# Reading an antibody's grip on an AlpA family protein

## The starting design and how it sits

The target is an AlpA family phage regulatory protein from Alphaproteobacteria, possibly one domain of it. The binder is an antibody Fv with a heavy chain (HC) and a light chain (LC), each numbered sequentially from its first residue. Every structure and every verdict on binding here is computed, not measured in a laboratory.

Target sequence: MPQRNNGEAPMRKLKRFNDLKADKVVGNWPQLKRLVEKHNFPPGRMLGDNTRVWFEDEVDEWLESRPLAVKRAQASGGAGGEA

Starting design: VH: QVQLVQSGAEVKKPGSSVKVSCKASGGSITKYAIGWVRQAPGQGLEWVGSVIPILGSANYARKFQGRVTITADKSSNIAYMELTSLRFEDTAVYYCARSEIDLSDSDFSLELRWMDVWGQGTTVTVSS VL: QSALTQPPSASGSPGQSVTISCTGTYNDVDLLNSISWYQQHAGKVPKLMIFEVSKRPSGVPDRFSGSKSGNTASLTVSGLQAEDEADYYCSSIASKTLDWVFGGGTKLTVL

The two are predicted to dock like this:
């Protein structure tokens, strides 16, 4: 029974929450919870008892599924701008 | 933090090709669009094309379609621009620049921003 | 031709204010909602001065300001100094095509 794929095992990179934060995928745990619950973000997997990890390829696939836009200036709602 | 370091100057003959590299350090290029912008002597900035590595897609200015290929190697953090069928008018400094991509907090779209980091430029001279 | 049009030159004396315009075409009003401005000294790489029409990155003096009205974005340099002599480019990314768009550039001379 083959134990290898084409003679090179694929190396799937793992990320932890702080890696997702550093990559600006999430800002905090409540935001991550919303992503998982409402936007099909991968829920992650437990590595042992205490560590949740995400496969980088699953996170990248999710990012790839996002609508693409250009960052816009927000309209001024402040003082005096209607002149 | 993030720096873009480009390959060295090139002198090429008309009809040949050039491939310029742009290596990102201090962060992954998968979260950015990498664009190529050139500047001929005494001229303004001119967009050549861009790659968005997370989407695996490239966009090219119409003027360069058919002669340019822009790619990214995510594992090495290197973007490339290859320009073929070189002409005298292709003599320019070629910059790579990144546009940061952020995930919107409101609708979780990927939002392209502005060009915040530029490479040092690669001079390409097309001469007989 | 660029979808963003700038005057080829502008000038002012030290201490004065100078405004550089960047006018979009009527067919692409979205370009002006994401305008950025770049400063380029001779022989140097471009530097981001303004993003999202009017915001300054850290380290850019507040005498550089951006605005827009109608079909025109503007960069204003107040308290003009000799080191402000440079080329200035407005730029945007087109939302439908993701093309990077640059104005033709404005050479600012400090008299």
């Amino acid at each position: 029974m083959p134990q290898r794929n084409n003679g090179e095992a694929p190396m799937r990179k793992l990320k932890r929450f702080n890696d997702l934060k550093a990559d600006k995928v999430v800002g905090n745990w409540p935001q991550l919870k919303r992503l998982v619950e409402k936007h099909n973000f991968p829920p992650g997997r437990m590595l042992g008892d205490n560590t949740r990890v995400w496969f980088e390829d699953e996170v990248d696939e999710w990012l790839e599924s996002r609508p693409l836009a250009v960052k816009r200036a927000q309209a001024s709602g402040g003082a005096g701008g209607e002149a | 933090q993030v720096q873009l370091v480009q390959s060295g100057a090139e002198v090429k003959k008309p009809g040949s090709s050039v491939k310029v590299s742009c290596k990102a350090s201090g962060g992954s290029i998968t979260k950015y669009a990498i664009g190529w912008v050139r500047q001929a002597p005494g001229q303004g900035l001119e967009w050549v094309g861009s790659v968005i590595p997370i989407l695996g897609s490239a966009n090219y200015a119409r003027k360069f379609q058919g002669r340019v290929t822009i790619t990214a190697d995510k594992s090495s953090n290197i973007a490339y621009m290859e320009l073929t069928s070189l002409r005298f008018e292709d003599t320019a400094v070629y910059y790579c620049a990144r546009s940061e991509i952020d995930l919107s907090d409101s609708d979780f779209s990927l939002e392209l921003r502005w060009m915040d980091v530029w490479g040092q430029g690669t001079t390409v001279t097309v001469s007989s | 031709q660029s979808a963003l049009t700038q005057p080829p030159s502008a000038s002012g004396s030290p201490g004065q204010s100078v405004t550089i315009s960047c006018t979009g075409t009527y067919n692409d009003v979205d370009l002006l909602n994401s305008i950025s401005w770049y400063q380029q000294h001779a022989g140097k790489v471009p530097k981001l001065m303004i993003f999202e029409v009017s915001k300054r990155p850290s380290g850019v003096p507040d005498r550089f300001s951006g605005s827009k009205s109608g079909n025109t974005a503007s960069l204003t340099v107040s308290g003009l100094q000799a080191e402000d002599e440079a080329d200035y480019y407005c730029s945007s990314i087109a939302s439908k095509t993701l093309d990077w768009v640059f104005g033709g550039g404005t050479k600012l001379t400090v008299l």

In the starting model, HC CDR-H3 does much of the work. L110 and L112 pair backbone to backbone with the target's strand at P67, A69 and K71, while F108 packs against the target's Q31, L35 and H39. E100 and E111 form salt bridges with the target's K24 and K71. HC CDR-H1 places K31 beside the target's D23 but also near the like-charged K15. CDR-H2 packs I54 and L55 around the target's L63 and L68, and the LC covers the stretch from L68 to A73.

## HC CDR-H3, positions 108 to 110

Start in the middle of CDR-H3, with S to D at position 109 and L to I at position 110 in the HC. Is this mutant better, worse or the same as the baseline for binding the target? Worse, the prediction says, so the baseline stands. S109 packs on the target's P67, and L110 packs on its L63 and R66 while pairing with the strand. The model places neither new side chain reliably. Perhaps a charged aspartate suits the nonpolar proline poorly, but the two swaps can't be separated.

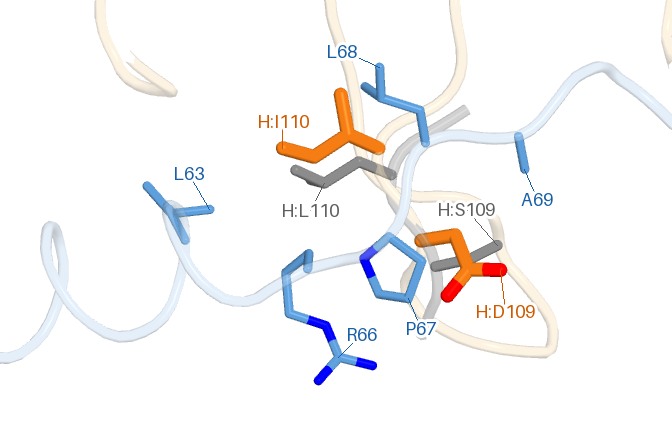
HC swaps L to I at position 110 and S to D at position 109 near the target's L63, R66 and P67, with old side chains in gray, new ones in orange and target residues in blue. These views use one predicted model apiece and draw its polar contacts as dashes; the text counts only contacts that most of the models share.

Now try F to G at position 108 with S to A at position 109, both in the HC. Does the pair make the binder stickier? Yes, it is predicted to be stickier, and both swaps join the baseline. F108's packing on the target's Q31, L35 and H39 gives way to backbone hydrogen bonds from G108 to H39 and R66. A109 still packs on P67. Elsewhere, HC D102 gains a salt bridge with the target's K71 as E111 loses its own. Smaller side chains may simply suit this stretch.

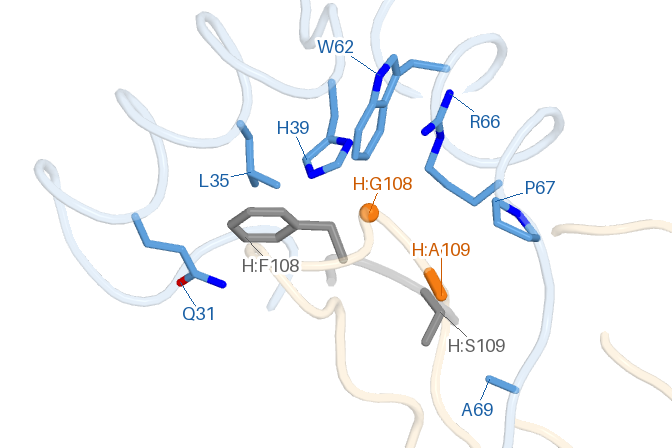
HC swaps F to G at position 108 and S to A at position 109, with the target's Q31, L35, H39 and P67.

## Along CDR-H3 and into the light chain

What if L becomes I at HC position 112 and S becomes Y at LC position 34? Does this mutant outperform the baseline? No, it underperforms by a wide margin in the prediction, and the baseline is kept. L112 packs on the target's L68 and pairs with A69 and K71; LC S34 hydrogen-bonds to R72. Neither replacement gets a trustworthy placement. Isoleucine is as greasy as leucine, so loss of greasiness can't be the explanation, and the contacts offer no clear one.

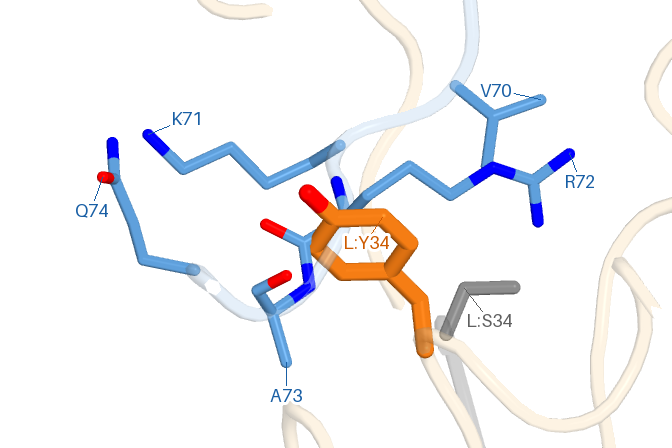
LC swap S to Y at position 34, laid onto the earlier design's pose, near the target's K71, R72 and A73.

Return to the HC for G to M at position 108 and L to G at position 110. Do they turn the baseline into a better or a worse binder? A far worse one, by prediction, so neither is adopted. G108 touches the target through its backbone, and L110 packs on R66 while pairing with P67 and A69. The model is unsure where both new residues go. Glycine has no side chain to replace leucine's packing, which may be part of the loss.

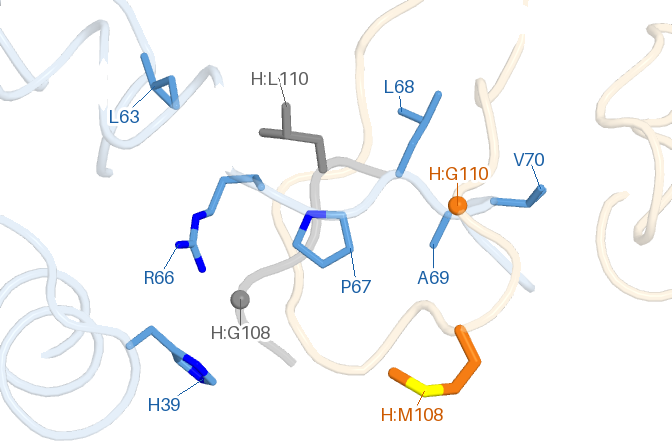
HC swaps L to G at position 110 and G to M at position 108, laid onto the earlier design's pose, near the target's H39, R66, P67 and A69.

Next come D to H at position 102 and L to S at position 112 in the HC. Do they leave binding intact? No, the model expects them to impair it severely, and the baseline doesn't move. D102 has a salt bridge with the target's K71, and L112 packs on L68. No dependable contacts replace them. A likely reason is that histidine lacks aspartate's negative charge, though the serine swap may matter as much.

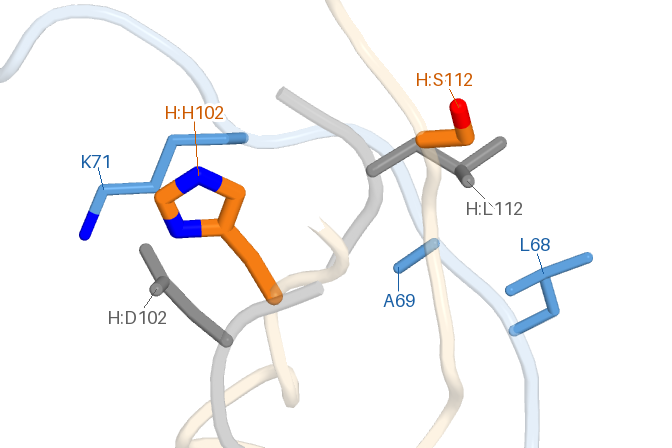
HC swaps L to S at position 112 and D to H at position 102, laid onto the earlier design's pose, near the target's L68, A69 and K71.

Suppose D becomes L at position 102 while E becomes D at position 111, again in the HC. Is binding enhanced? No, it is predicted to be greatly diminished, and the mutant is set aside. D102 bridges to the target's K71, and E111 packs on that same lysine. The replacements have no well-defined positions. Leucine can't answer a lysine's charge, which may contribute, while aspartate keeps the charge on a shorter side chain.

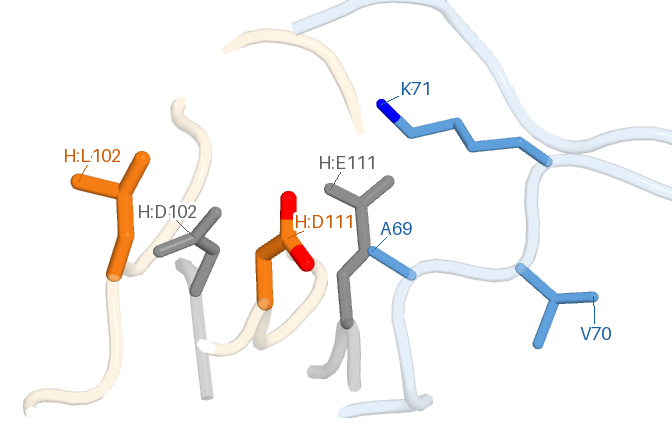
HC swaps E to D at position 111 and D to L at position 102 near the target's A69, V70 and K71.

Consider E to P at position 100 with L to R at position 112 in the HC. Is the mutant better, worse or the same? Far worse, according to the prediction, and the baseline remains. E100 forms a salt bridge with the target's K24, and L112 sits by L68 and K71. Neither new residue is placed with confidence. Both swaps make the binder more positive near target lysines, so repulsion is a plausible cause.

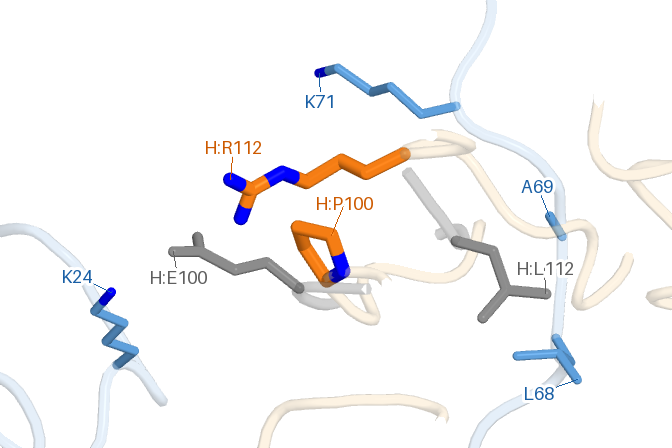
HC swaps L to R at position 112 and E to P at position 100, laid onto the earlier design's pose, near the target's K24, L68 and K71.

## Both chains against the target's A69 to K71

Here the chains change together: E to Y at HC position 111 and L to F at LC position 98. Does this make the binder stickier? Yes, stickier in the prediction, and both swaps are carried forward. Y111 packs on the target's A69 as well as K71, and F98 spreads from L68 to A69 and V70. LC D30 also gains a salt bridge with R72, although HC D102 loses its bridge to K71. The larger aromatic side chains probably help by covering more of the strand.

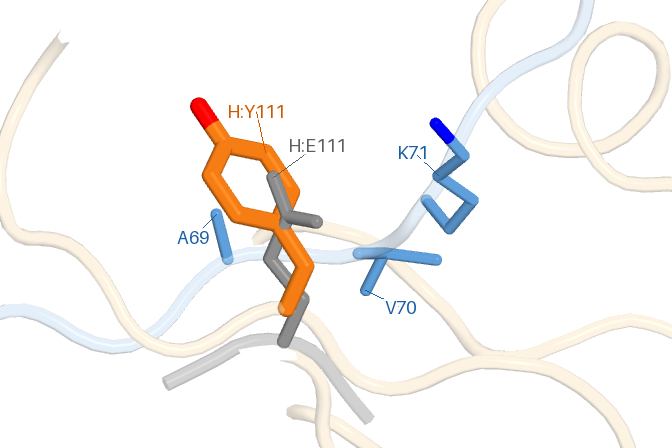
HC swap E to Y at position 111 near the target's A69, V70 and K71.

Then there is D to S at position 105 with L to N at position 112 in the HC. Does the mutant outperform the baseline? No, it is predicted to fall far short, so the baseline holds. D105 forms a salt bridge with the target's R34 and packs on Q31 and L35, while L112 packs on L68. The new residues can't be positioned reliably. Serine carries no charge to offer R34, a probable part of the cost.

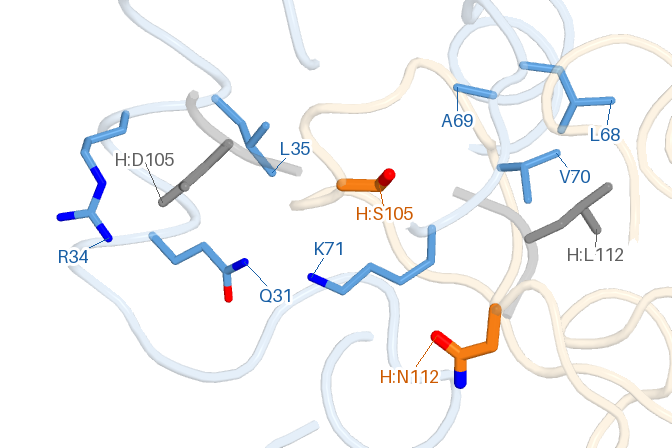
HC swaps D to S at position 105 and L to N at position 112, laid onto the earlier design's pose, near the target's Q31, R34, L68 and K71.

## CDR-H2, CDR-H3 and CDR-L2

Move to CDR-H2 for I to F at position 54, joined by L to T at position 110, both in the HC. A better binder or a worse one? Far worse, the model predicts, and neither swap is kept. F54 still packs on the target's L63 but leaves D60. T110 keeps the backbone pairing with P67 and A69, yet trades R66 for L68. HC L103 also leaves L35. These shifts look modest beside so large a drop, and don't fully explain it.

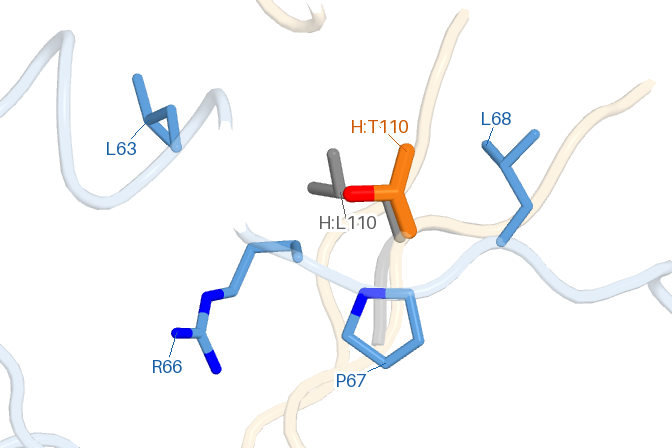
HC swap L to T at position 110 near the target's L63, R66, P67 and L68.

Would G to Y at HC position 108 and E to Q at LC position 52 leave binding intact? No, they are predicted to impair it, and the baseline stays put. Y108 gains packing on the target's L35 and H39. Q52 hydrogen-bonds to the backbone of R72 but no longer packs on K71. Glutamine gives up a negative charge beside two basic target residues, which may outweigh the gains.

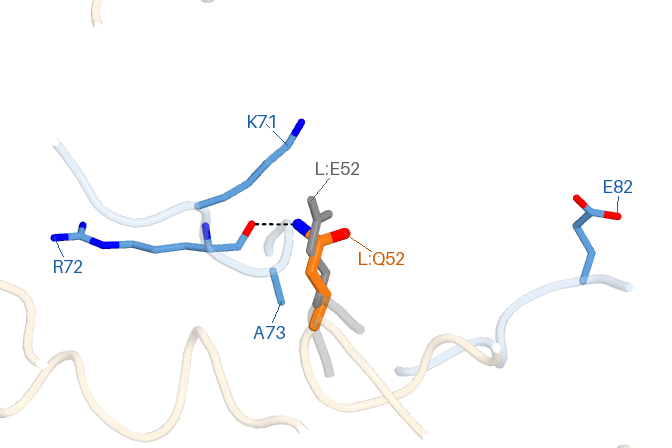
LC swap E to Q at position 52 near the target's K71, R72 and A73.

## CDR-H1 and both CDR3 loops

Now take K to L at position 31 and R to H at position 113 in the HC. Is binding enhanced? Yes, the prediction has it strongly enhanced, and both swaps enter the baseline. K31 packs on the target's D23, whereas L31 packs on L63. H113 stays against K71, as R113 does. Nearby, HC S28 gains hydrogen bonds to D23. Both swaps reduce positive charge facing a target rich in lysine and arginine, a reasonable but unproven explanation.

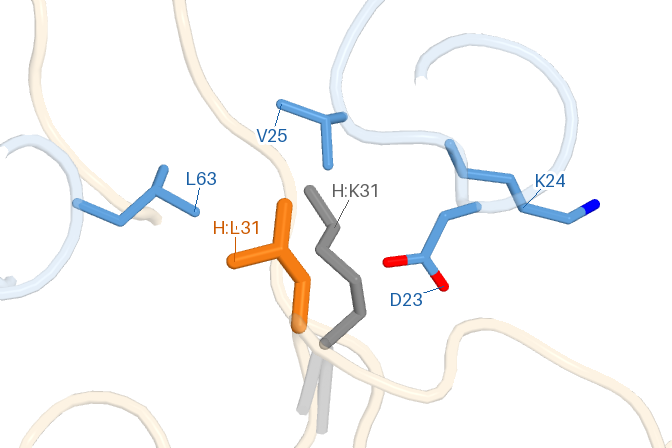
HC swap K to L at position 31 near the target's D23, K24, V25 and L63.

What about G to F at HC position 108 plus F to L at LC position 98? Better, worse or the same? Far worse in the prediction, so both are dropped. F108 packs on the target's L35 and H39, but L98 touches only L68, where F98 also covers A69 and V70. HC S28 loses its contacts with D23 too. The smaller LC side chain may explain some of the loss.

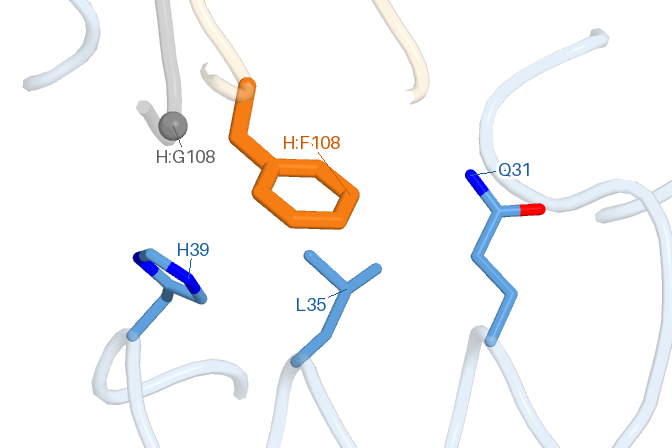
HC swap G to F at position 108 near the target's Q31, L35 and H39.

In the HC, try S to F at position 28 and G to E at position 108. Is the mutant stickier? No, it is predicted to be far less sticky, and the baseline is retained. S28 hydrogen-bonds to the target's D23; F28 only grazes it, and neighbouring I29 and T30 lose their hydrogen bonds there. E108 packs on H39. Phenylalanine's side chain can't form the hydrogen bonds that serine's can, which probably hurts.

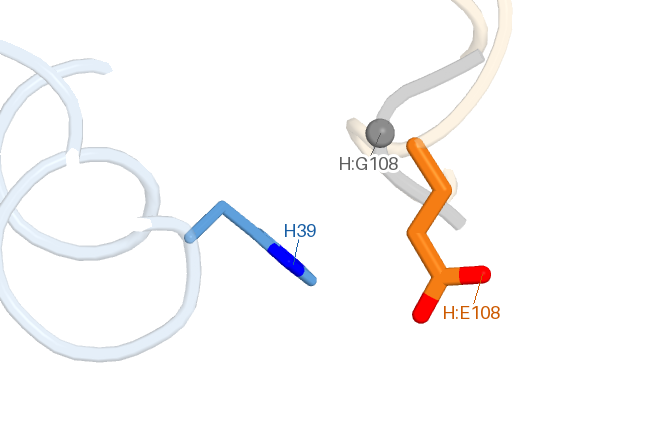
HC swap G to E at position 108 near the target's H39.

Finally, put I to K at position 29 together with G to S at position 108 in the HC. Does this mutant outperform the baseline? Neither way: the two are predicted to perform about alike, and the baseline is left as it is. K29 keeps the backbone hydrogen bond to the target's D23. S108 adds packing on H39 and W62 and a hydrogen bond to R66, while S28 loses its packing on D23. Gains and losses may roughly cancel.

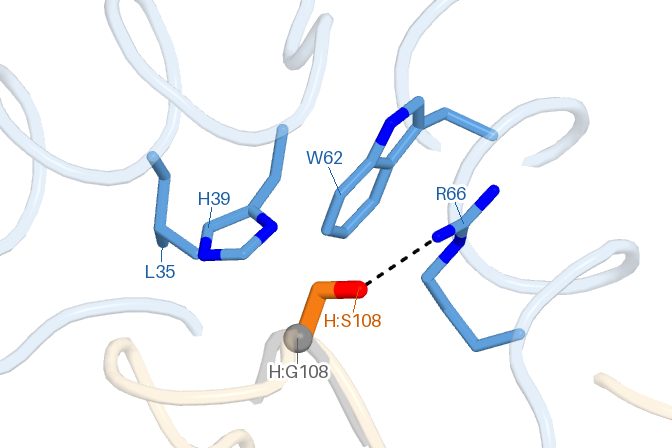
HC swap G to S at position 108 near the target's L35, H39, W62 and R66.

## The whole interface

The best design carries G108, A109, Y111, L31 and H113 in the HC and F98 in the LC, and is predicted to bind far better than the start.

Final design: VH: QVQLVQSGAEVKKPGSSVKVSCKASGGSITLYAIGWVRQAPGQGLEWVGSVIPILGSANYARKFQGRVTITADKSSNIAYMELTSLRFEDTAVYYCARSEIDLSDSDGALYLHWMDVWGQGTTVTVSS VL: QSALTQPPSASGSPGQSVTISCTGTYNDVDLLNSISWYQQHAGKVPKLMIFEVSKRPSGVPDRFSGSKSGNTASLTVSGLQAEDEADYYCSSIASKTFDWVFGGGTKLTVL

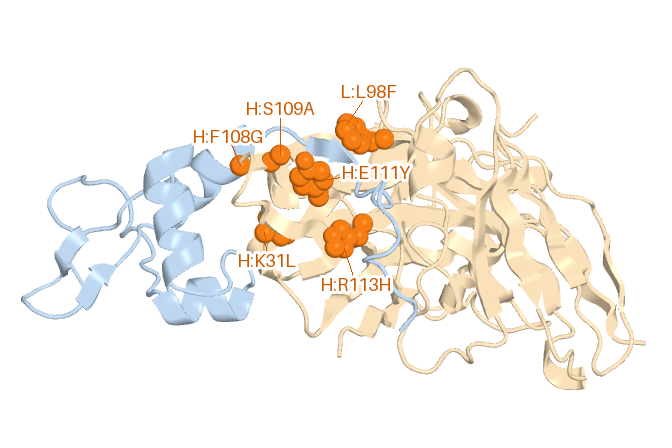
The whole final complex, with the target in pale blue, the binder in pale orange and the side chains that differ from the start as orange spheres.

## What this target wants from a binder

The predictions favor an HC CDR-H3 that pairs with the target's strand from P67 to K71. Leucine is the safest choice at positions 110 and 112: every replacement tried there loses, though always alongside another swap. At 108, glycine or serine looks suitable, while the larger F, M, Y and E all appear in losing mutants from the later baselines. At 109, small, uncharged alanine beats serine in a joint change, and aspartate appears in a loss.

Charge needs matching to place. The predictions favor acidic D105 facing the target's R34 and E52 of the LC near K71 and R72. Acidic residues at HC 100 and 102 also seem worth keeping, although the D102 bridge to K71 disappears in an improved design, so it isn't essential. Extra positive charge near the target's lysines is best avoided, with L31 and H113 as the favored pair.

For packing, aromatic Y111 in the HC and F98 in the LC suit the A69 to K71 stretch, and I54 is a better bet than phenylalanine in CDR-H2. In CDR-H1, a small polar S28 suits the target's D23, while position 29 seems to tolerate lysine. Since every mutant here combines two swaps, testing them singly is the natural next step.